Reshaping a nanobody against a bacterial phosphoserine phosphatase

The starting design was a 114-residue nanobody, modelled with all three CDR loops against a patch of helix, strand and loop on a bacterial phosphoserine phosphatase.

Target sequence: MRTAYCFDLDGTLTRQELLPLIASSVGLEDEIEVLTQATIDGFLPFDKSFKLRVRLLRDANLEWIHSALRQQVELDPHIQAFISARPRQCFVVTGNLDLWVEPVLERLGVRSFTSRARMRDGCLEGVEEILHKGDAVTSLRGEFERIVAVGEGMNDVPMFEAADLRVAYGGVHVPNRVLTGLSDFVVHEGEALCRLLNML

Starting nanobody: QVQLVESGGGLVQVGGSLRLSCVVSGSVSSINLIGWYRQAPGKRREMVADILFPGDAEYAGSVKGRFTISRDNAKKTSYLQMNNVKPEDTGVYYCRLNKFHDYWGQGTQVTVSS

Predicted starting complex, target first:
């Protein structure tokens, strides 16, 4: 059976939330944290919050962002090993902006789905397209017979609804209760996650 | 923006060889999964070969052992070496890049004649 493994990025593959790191590289960590927390708490829709956060960070120096991400982002070593053994079966599915997270995605070395930056004359202008995670999973159905989704947050619900098996991952943050209610499995450690994925 | 430009197509005799090239340009710093698809008249587009990184290449069964995919990361270029071509290899060959999004070239015609 050809199985795809779709992973959320922030707080699943990475030990850090990436937007706070991006924001701190340009001195906007407080502003971005307020919007991020309001989004997590359900006070702002993701799409509006994400567009506002991109607008606040639009003029940030891209090389500083990329340097900060290369230096400070930690990947779970067990999950990274799982992915490295299965590079054609693993996918990253993130609502984050392709422009910003490119160096982290290149470290993972697998196909990814992201939100798309709008660029004009080499500069970030805004958001061209916000990723719908369910569409990303659906697009893999021509290639894979079974899709396993791994995530922790409310924004992973569309990915979970489109997948065949759903794993809520709590190795970084406590998983969202709505997401765990939709999950087939809940695991709290990267090694345990990989043992589970190997049995599927 | 990202652009893929194929070249090297044309007429080739049965049993002959042809080399296709795909150059990626635009706003990407590197290439990721890159490959070749083909479409014969009246048929569906089918995968021919792709390569995720050097040493990780996959081939359609119909071309395995005859075609070789390679890449030059510095030039952001993929090559498809077509050896011992057959009439059924005739079609339009498309380059595909899957990095963060799915990008396609315009295609290059390969015609195998007897």
């Amino acid at each position: 059976m050809r199985t795809a493994y779709c992973f959320d990025l922030d707080g699943t593959l990475t030990r850090q939330e990436l937007l706070p790191l991006i924001a701190s590289s340009v001195g906007l960590e407080d502003e971005i944290e307020v919007l991020t927390q309001a989004t997590i708490d359900g006070f702002l829709p993701f799409d509006k919050s994400f567009k506002l956060r991109v607008r606040l960070l639009r003029d940030a120096n891209l090389e500083w962002i990329h340097s900060a991400l290369r230096q400070q982002v930690e990947l779970d070593p067990h999950i990274q090993a799982f992915i490295s053994a299965r590079p054609r079966q693993c996918f990253v599915v993130t609502g984050n902006l392709d422009l910003w997270v490119e160096p982290v995605l290149e470290r993972l070395g697998v196909r990814s789905f992201t939100s798309r930056a709008r660029m004009r004359d080499g500069c970030l202008e805004g958001v061209e397209e916000i990723l719908h995670k369910g569409d990303a999973v659906t697009s893999l159905r021509g290639e894979f017979e079974r899709i396993v989704a791994v995530g922790e947050g409310m924004n992973d619900v569309p990915m979970f609804e489109a997948a065949d098996l759903r794993v809520a991952y709590g190795g970084v943050h406590v998983p969202n209760r709505v997401l765990t209610g939709l999950s087939d499995f809940v695991v709290h450690e990267g090694e345990a996650l990989c043992r589970l994925l190997n049995m599927l | 923006q990202v652009q893929l430009v194929e070249s090297g197509g044309g007429l080739v005799q049965v049993g002959g060889s042809l080399r296709l090239s795909c150059v990626v340009s635009g706003s990407v710093s590197s290439i990721n999964l890159i490959g070749w698809y083909r479409q014969a008249p009246g048929k569906r587009r089918e995968m021919v070969a792709d390569i995720l990184f050097p040493g990780d290449a996959e081939y359609a069964g119909s071309v395995k052992g005859r075609f070789t995919i390679s890449r030059d990361n510095a030039k952001k270029t993929s090559y498809l070496q077509m050896n011992n071509v057959k009439p059924e290899d005739t079609g339009v060959y498309y380059c595909r890049l899957n990095k963060f999004h799915d990008y396609w070239g315009q295609g290059t015609q390969v015609t195998v004649s007897s």

Residues are numbered sequentially along each chain, with no antibody numbering scheme. The structures and every effect on binding described here are a prediction model's presumably reasonable guesses, not measurements.

In CDR1, S29 and S30 hydrogen-bonded to the target's acidic pair, E102 and E106. In CDR2, D50, D56 and E58 formed salt bridges with target R88, while L52 and F53 rested against target P87. In CDR3, K99 paired with the same glutamates as CDR1, and F100 lay against target D98, E102, L105 and T114. The nanobody's L33 and N98 leaned on target R111, with its positively charged R96 close by.

Each round made substitutions in the current lead, initially this design, and was compared with it.

Round 1, L33N + L52G + F53M + F100M, ranked lower. The old side chains had supplied nonpolar contact in every loop, reaching target R111, P87, R88 and the surface around L105. The variant could not be placed reliably, perhaps because so much packing changed at once.

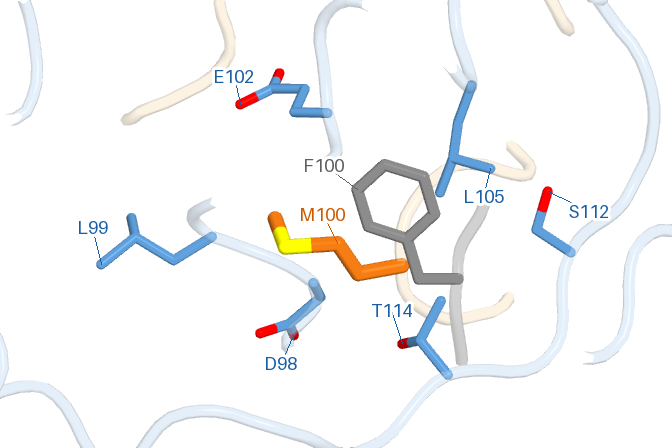
F100M near target D98, E102, L105 and T114, with the old side chain gray, the new one orange and target residues blue. Dashes in these pictures mark polar contacts in a single prediction; the text follows the consensus of the predictions, so the two can differ.

In round 2, N32D + N98E + F100Y + H101Y gave a predicted loss. The nanobody's N32 had hydrogen-bonded to the backbone of target V110, and its H101 to target D98. With no dependable pose for the variant, the loss could not be assigned to any one substitution.

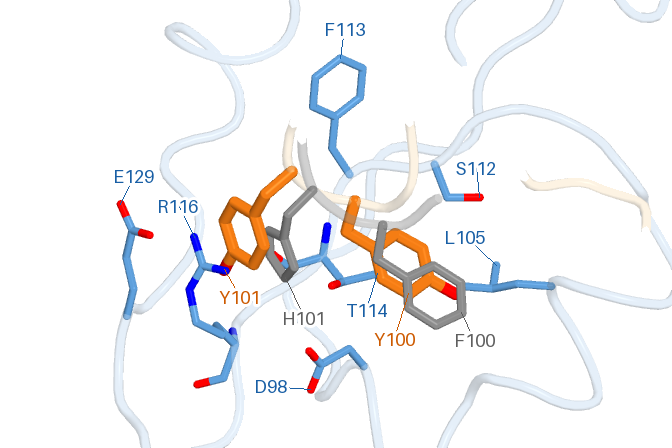
F100Y and H101Y laid onto the earlier pose, near target D98, T114, R116 and E129.

Round 3 tried F100T alone, and predicted affinity was lower. Threonine is short and branched, so it probably could not span the surface from target D98 to T114 that the phenylalanine had covered. The model found no convincing placement.

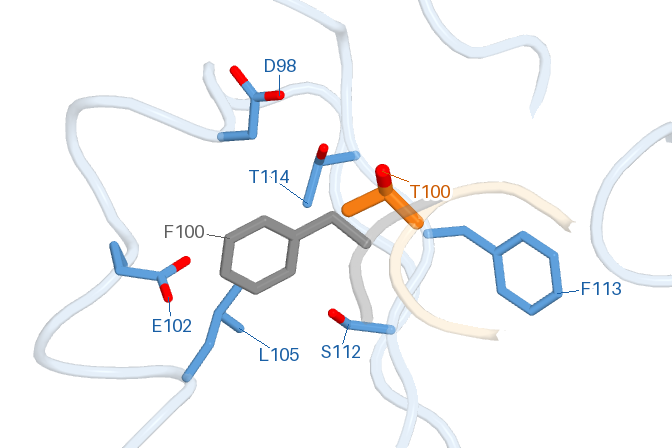
F100T among target D98, E102, L105 and T114.

Predicted binding was reduced in round 4 by S29E + D50N + D56L + Y103Q. This neutralized both aspartates that paired with target R88 and put an acid where a serine had bonded to target E102 and E106. Either could be costly, though the pose was too uncertain to tell.

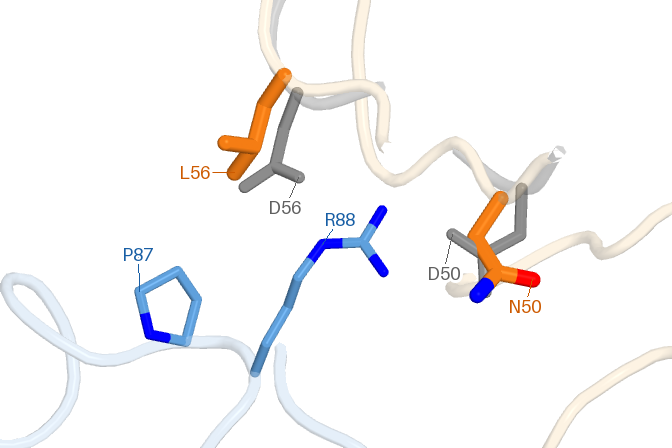
D56L and D50N laid onto the earlier pose, beside target P87 and R88.

Round 5 brought S30G + N32L + L33H + Y103P and a predicted loss. Glycine and leucine lack the polar side chains with which the nanobody's S30 and N32 could bond to target E106 and V110. Its Y103 had only grazed target R116. No reliable complex emerged.

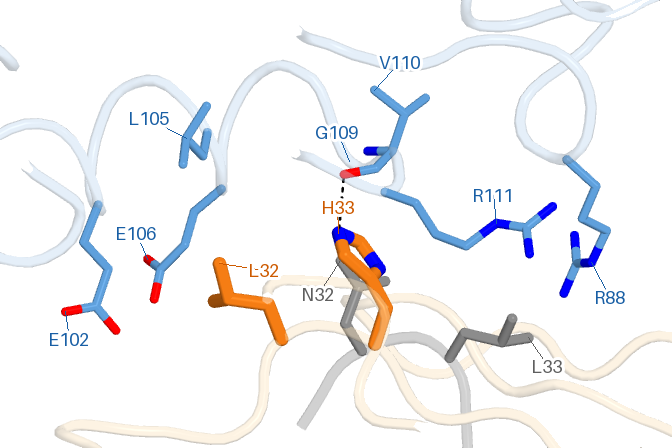
L33H and N32L near target E106, G109, V110 and R111.

The round 6 variant, S30K + I51W + A57W + N98W, ranked lower. Bulky tryptophans replaced residues that had brushed target R88 or rested on target R111, and the serine facing target E106 was gone. Crowding is a possible explanation, but there was no trustworthy pose to confirm it.

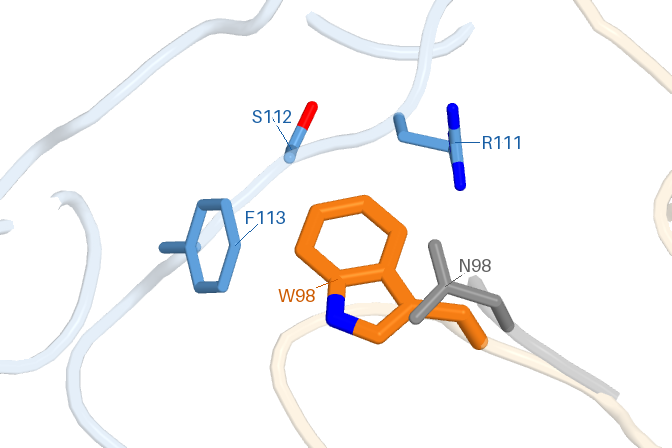
N98W laid onto the earlier pose, near target R111, S112 and F113.

With I51L + L52I + D56T + F100L in round 7, predicted affinity fell. Although the set was mostly conservative, it removed the charge that the nanobody's D56 offered target R88 and reshaped side chains touching target P87 and L105. The model could not settle on a placement.

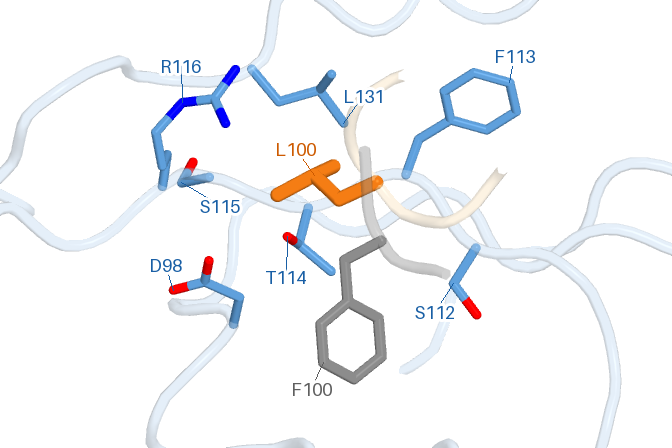
F100L laid onto the earlier pose, near target D98, F113, T114 and R116.

Round 8, N32S + L33W + D50Y + D56Y, also reduced predicted binding and left the pose uncertain. Tyrosine can stack against arginine, but it cannot replace the salt bridges that the aspartates had made with target R88.

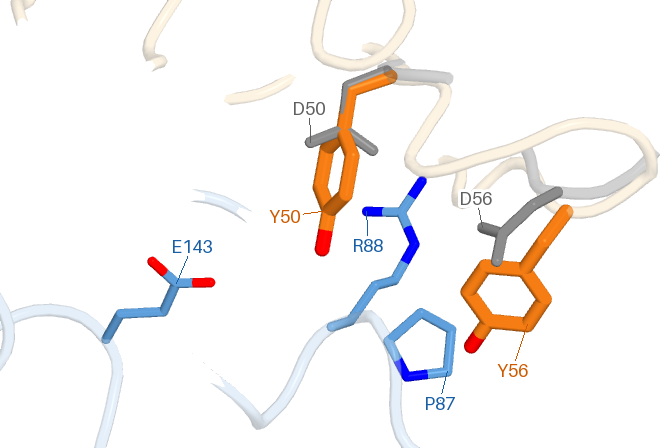
D56Y and D50Y laid onto the earlier pose, near target P87, R88 and E143.

Round 9 isolated D50N, which ranked lower. The aspartate had made a salt bridge and a backbone hydrogen bond with target R88. Asparagine is nearly the same shape but neutral, so the lack of a reliable pose suggests that the charge itself mattered.

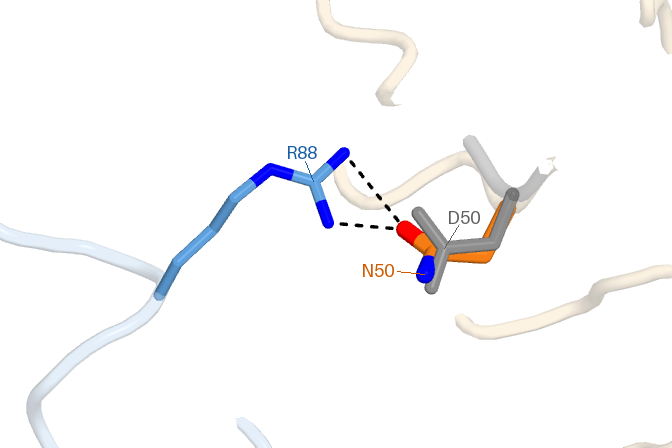
D50N beside target R88.

In round 10, S30A alone produced a predicted loss. Alanine is serine without the hydroxyl, which here had presumably made the hydrogen bond to target E106. Without it, the nanobody had no well-defined placement.

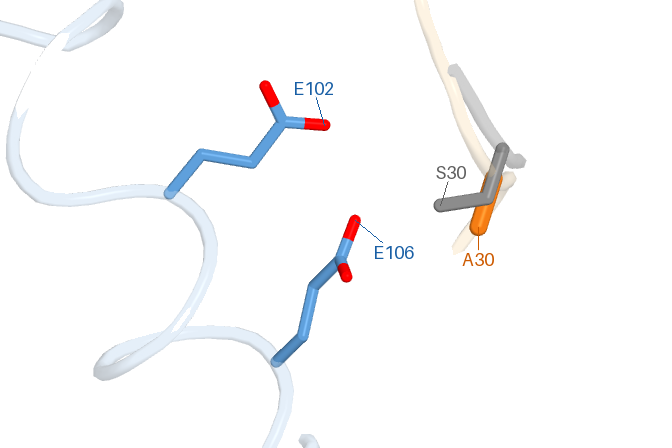
S30A facing target E102 and E106.

Round 11 made I31T, a predicted gain. The isoleucine had no consistent contact with the target, whereas the threonine settled against target G109 and V110. Its smaller, more polar side chain may have suited the exposed backbone of that loop. The gain came even though the nanobody's S29 lost its hydrogen bonds to target E102 and E106, and its L33 drew back from target R111. This variant became the current lead, and T31 was carried forward.

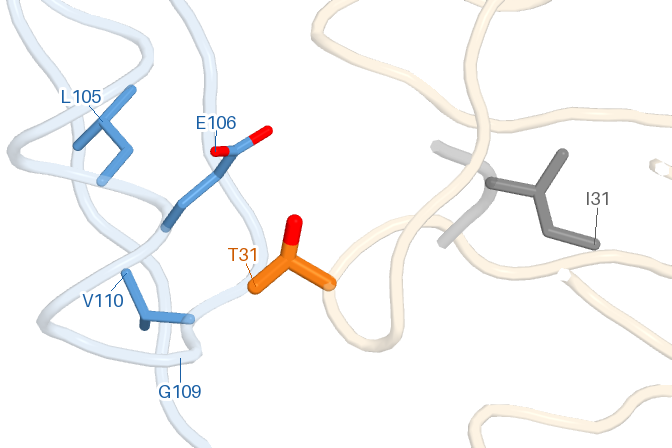
I31T near target L105, E106, G109 and V110, with the old nanobody laid onto the new pose.

Against that lead, K99N ranked lower in round 12. The lysine had formed a salt bridge with target E102, while the asparagine only skimmed target S112 and F113. The nanobody shifted, letting its S29 and S30 bond to target E102 but costing D50 its backbone hydrogen bond to target R88. The new bonds apparently did not make up for what was lost.

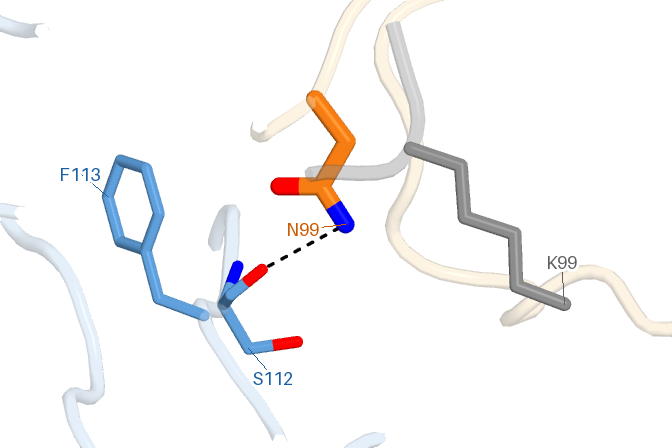
K99N near target S112 and F113, with the old nanobody laid onto the new pose.

Round 13, P54A, caused a large predicted loss and left no dependable pose. The proline had no lasting contact with the target, so contacts do not explain this. An effect on the shape of CDR2 is one possibility.

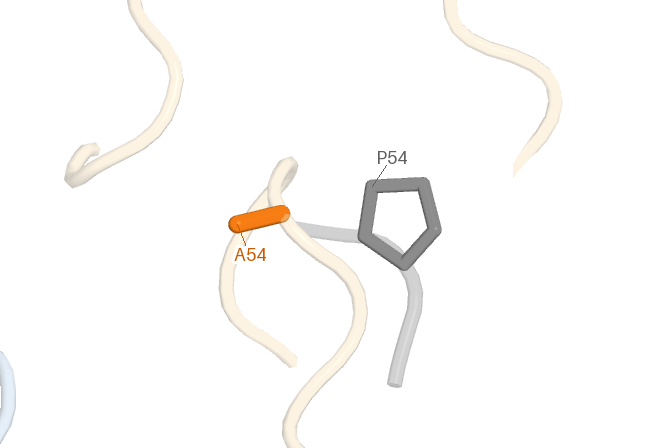
P54A, with no target residue close enough to be drawn.

Predicted affinity was far lower in round 14, with L33I + I51F + D56Y + N98T. Of the residues replaced, only D56 had been firmly engaged, through its salt bridge and other contacts with target R88. That makes it a natural suspect, but the variant was neither placed reliably nor tested in parts.

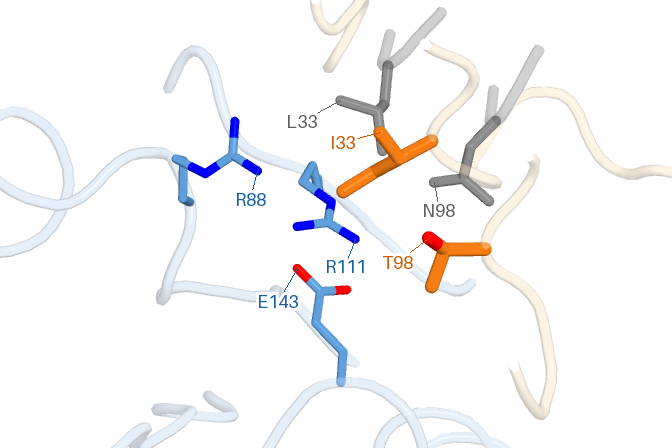
L33I and N98T near target R88, R111 and E143.

Round 15 combined T31E + L33E + D50Q + F100R and ranked far lower. It replaced the threonine lying against target G109 and V110, neutralized a partner of target R88, and put a charge where phenylalanine had touched target L105. The unresolved pose left their shares unknown.

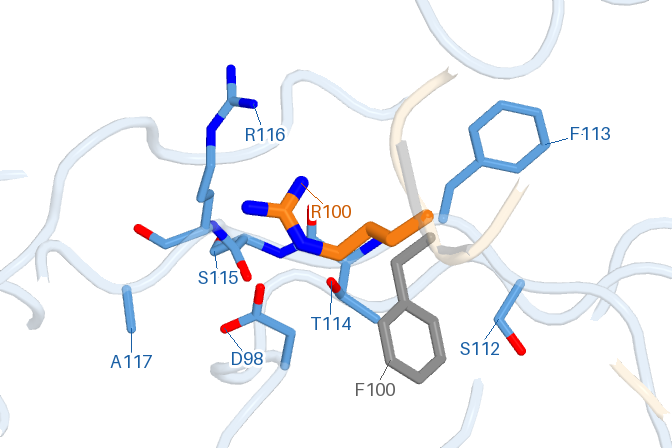
F100R laid onto the earlier pose, near target D98, F113, T114 and R116.

In round 16, S27D + S29N + L52N + K99L sharply reduced predicted binding. Leucine could not keep the lysine's salt bridge to target E102, and asparagine offered less nonpolar surface to target P87 and R88 than the nanobody's L52 had. Again, no credible placement was found.

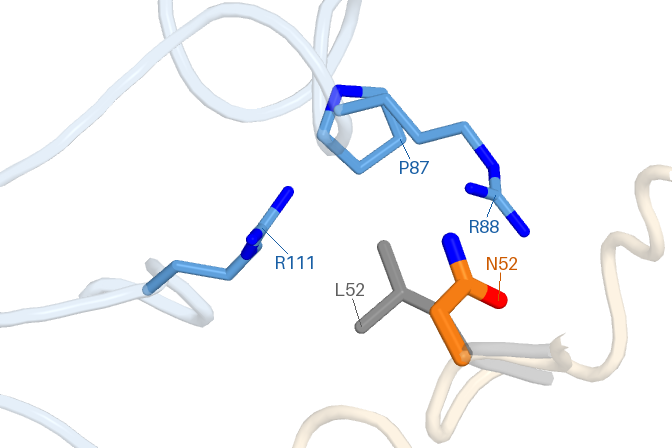
L52N laid onto the earlier pose, near target P87, R88 and R111.

Round 17 tried N98E alone, for a large predicted gain. The asparagine had been only just in reach of target R111, but the glutamate formed a salt bridge with it, and the nanobody's R96 no longer sat close to that arginine. An attraction seems to have replaced a repulsion. The same substitution had been part of the lower-ranked set in round 2, where its companions or the absence of T31 may have masked its value. The current lead now carried T31 and E98.

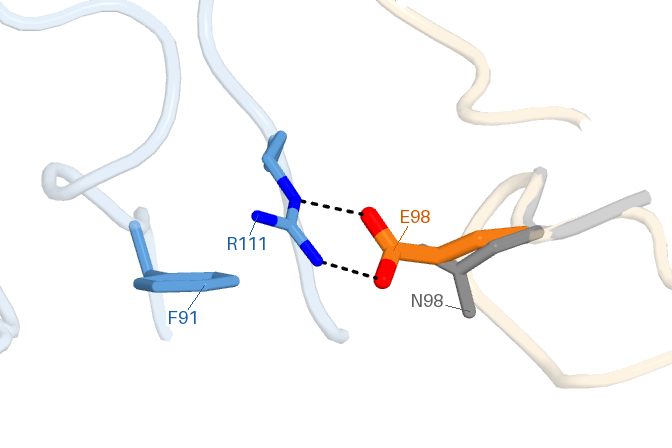
N98E near target F91 and R111.

With N32G + F53V + P54G + F100Q in round 18, predicted binding improved and the pose shifted. Where the nanobody's F53 had touched target P87, V53 lay against target E106 and G109. G54 made a backbone-to-backbone hydrogen bond with target G109, perhaps by adopting a shape less accessible to proline or alanine. Q100 traded the phenylalanine's broad contact for one with target F113 and a hydrogen bond to the backbone of target T114. Neither N32 nor G32 held a steady contact.

Elsewhere, the nanobody's S27 reached target M119 and its S30 bonded to target E102, while its T31 left target G109 and V110. All four substitutions were kept, and none can be credited separately.

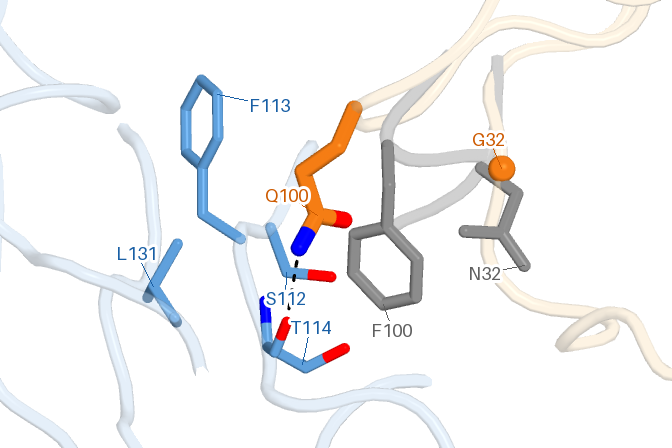
F100Q and N32G near target S112, F113, T114 and L131, with the old nanobody laid onto the new pose.

That variant was the best overall. Carrying I31T + N32G + F53V + P54G + N98E + F100Q, it ranked far higher than the start and had a confidently predicted interface.

Final nanobody: QVQLVESGGGLVQVGGSLRLSCVVSGSVSSTGLIGWYRQAPGKRREMVADILVGGDAEYAGSVKGRFTISRDNAKKTSYLQMNNVKPEDTGVYYCRLEKQHDYWGQGTQVTVSS

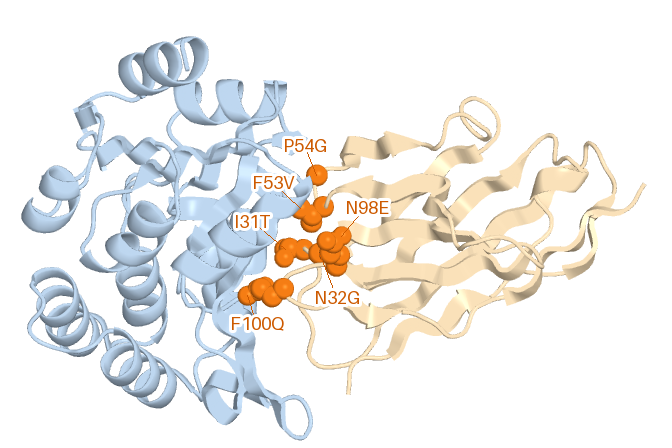
The whole final complex, with the target pale blue, the nanobody pale orange and side chains that differ from the start as orange spheres.

The predictions favor a binder that meets this target's arginines with acids. Target R88 was held by the nanobody's D50, D56 and E58, with L52 lying alongside, and every variant that removed the charge at 50 or 56 ranked lower. Glutamate at binder position 98, facing target R111, gave the largest gain from a single substitution, although its salt bridge was not among the final pose's contacts.

Along the target's E102 to E106 helix, the predictions favor small hydroxyl-bearing residues: serine at binder position 30 for hydrogen bonds, and threonine at 31, which ended against target E102 and L105. On the neighboring strand they favor lysine at binder position 99, which finally bonded to target T114, and accommodate H101 beside target R116 and E129. Valine at 53, glycine at 54 and glutamine at 100 suited the target's G109 loop and that strand, but were supported only as a group, together with glycine at 32.

The changes to avoid, on these predictions, are neutralizing binder D50, removing the hydroxyl from S30, shortening K99 to asparagine, and placing alanine at 54 or threonine at 100. Substitutions that lost only in combination remain open questions, as N98E showed.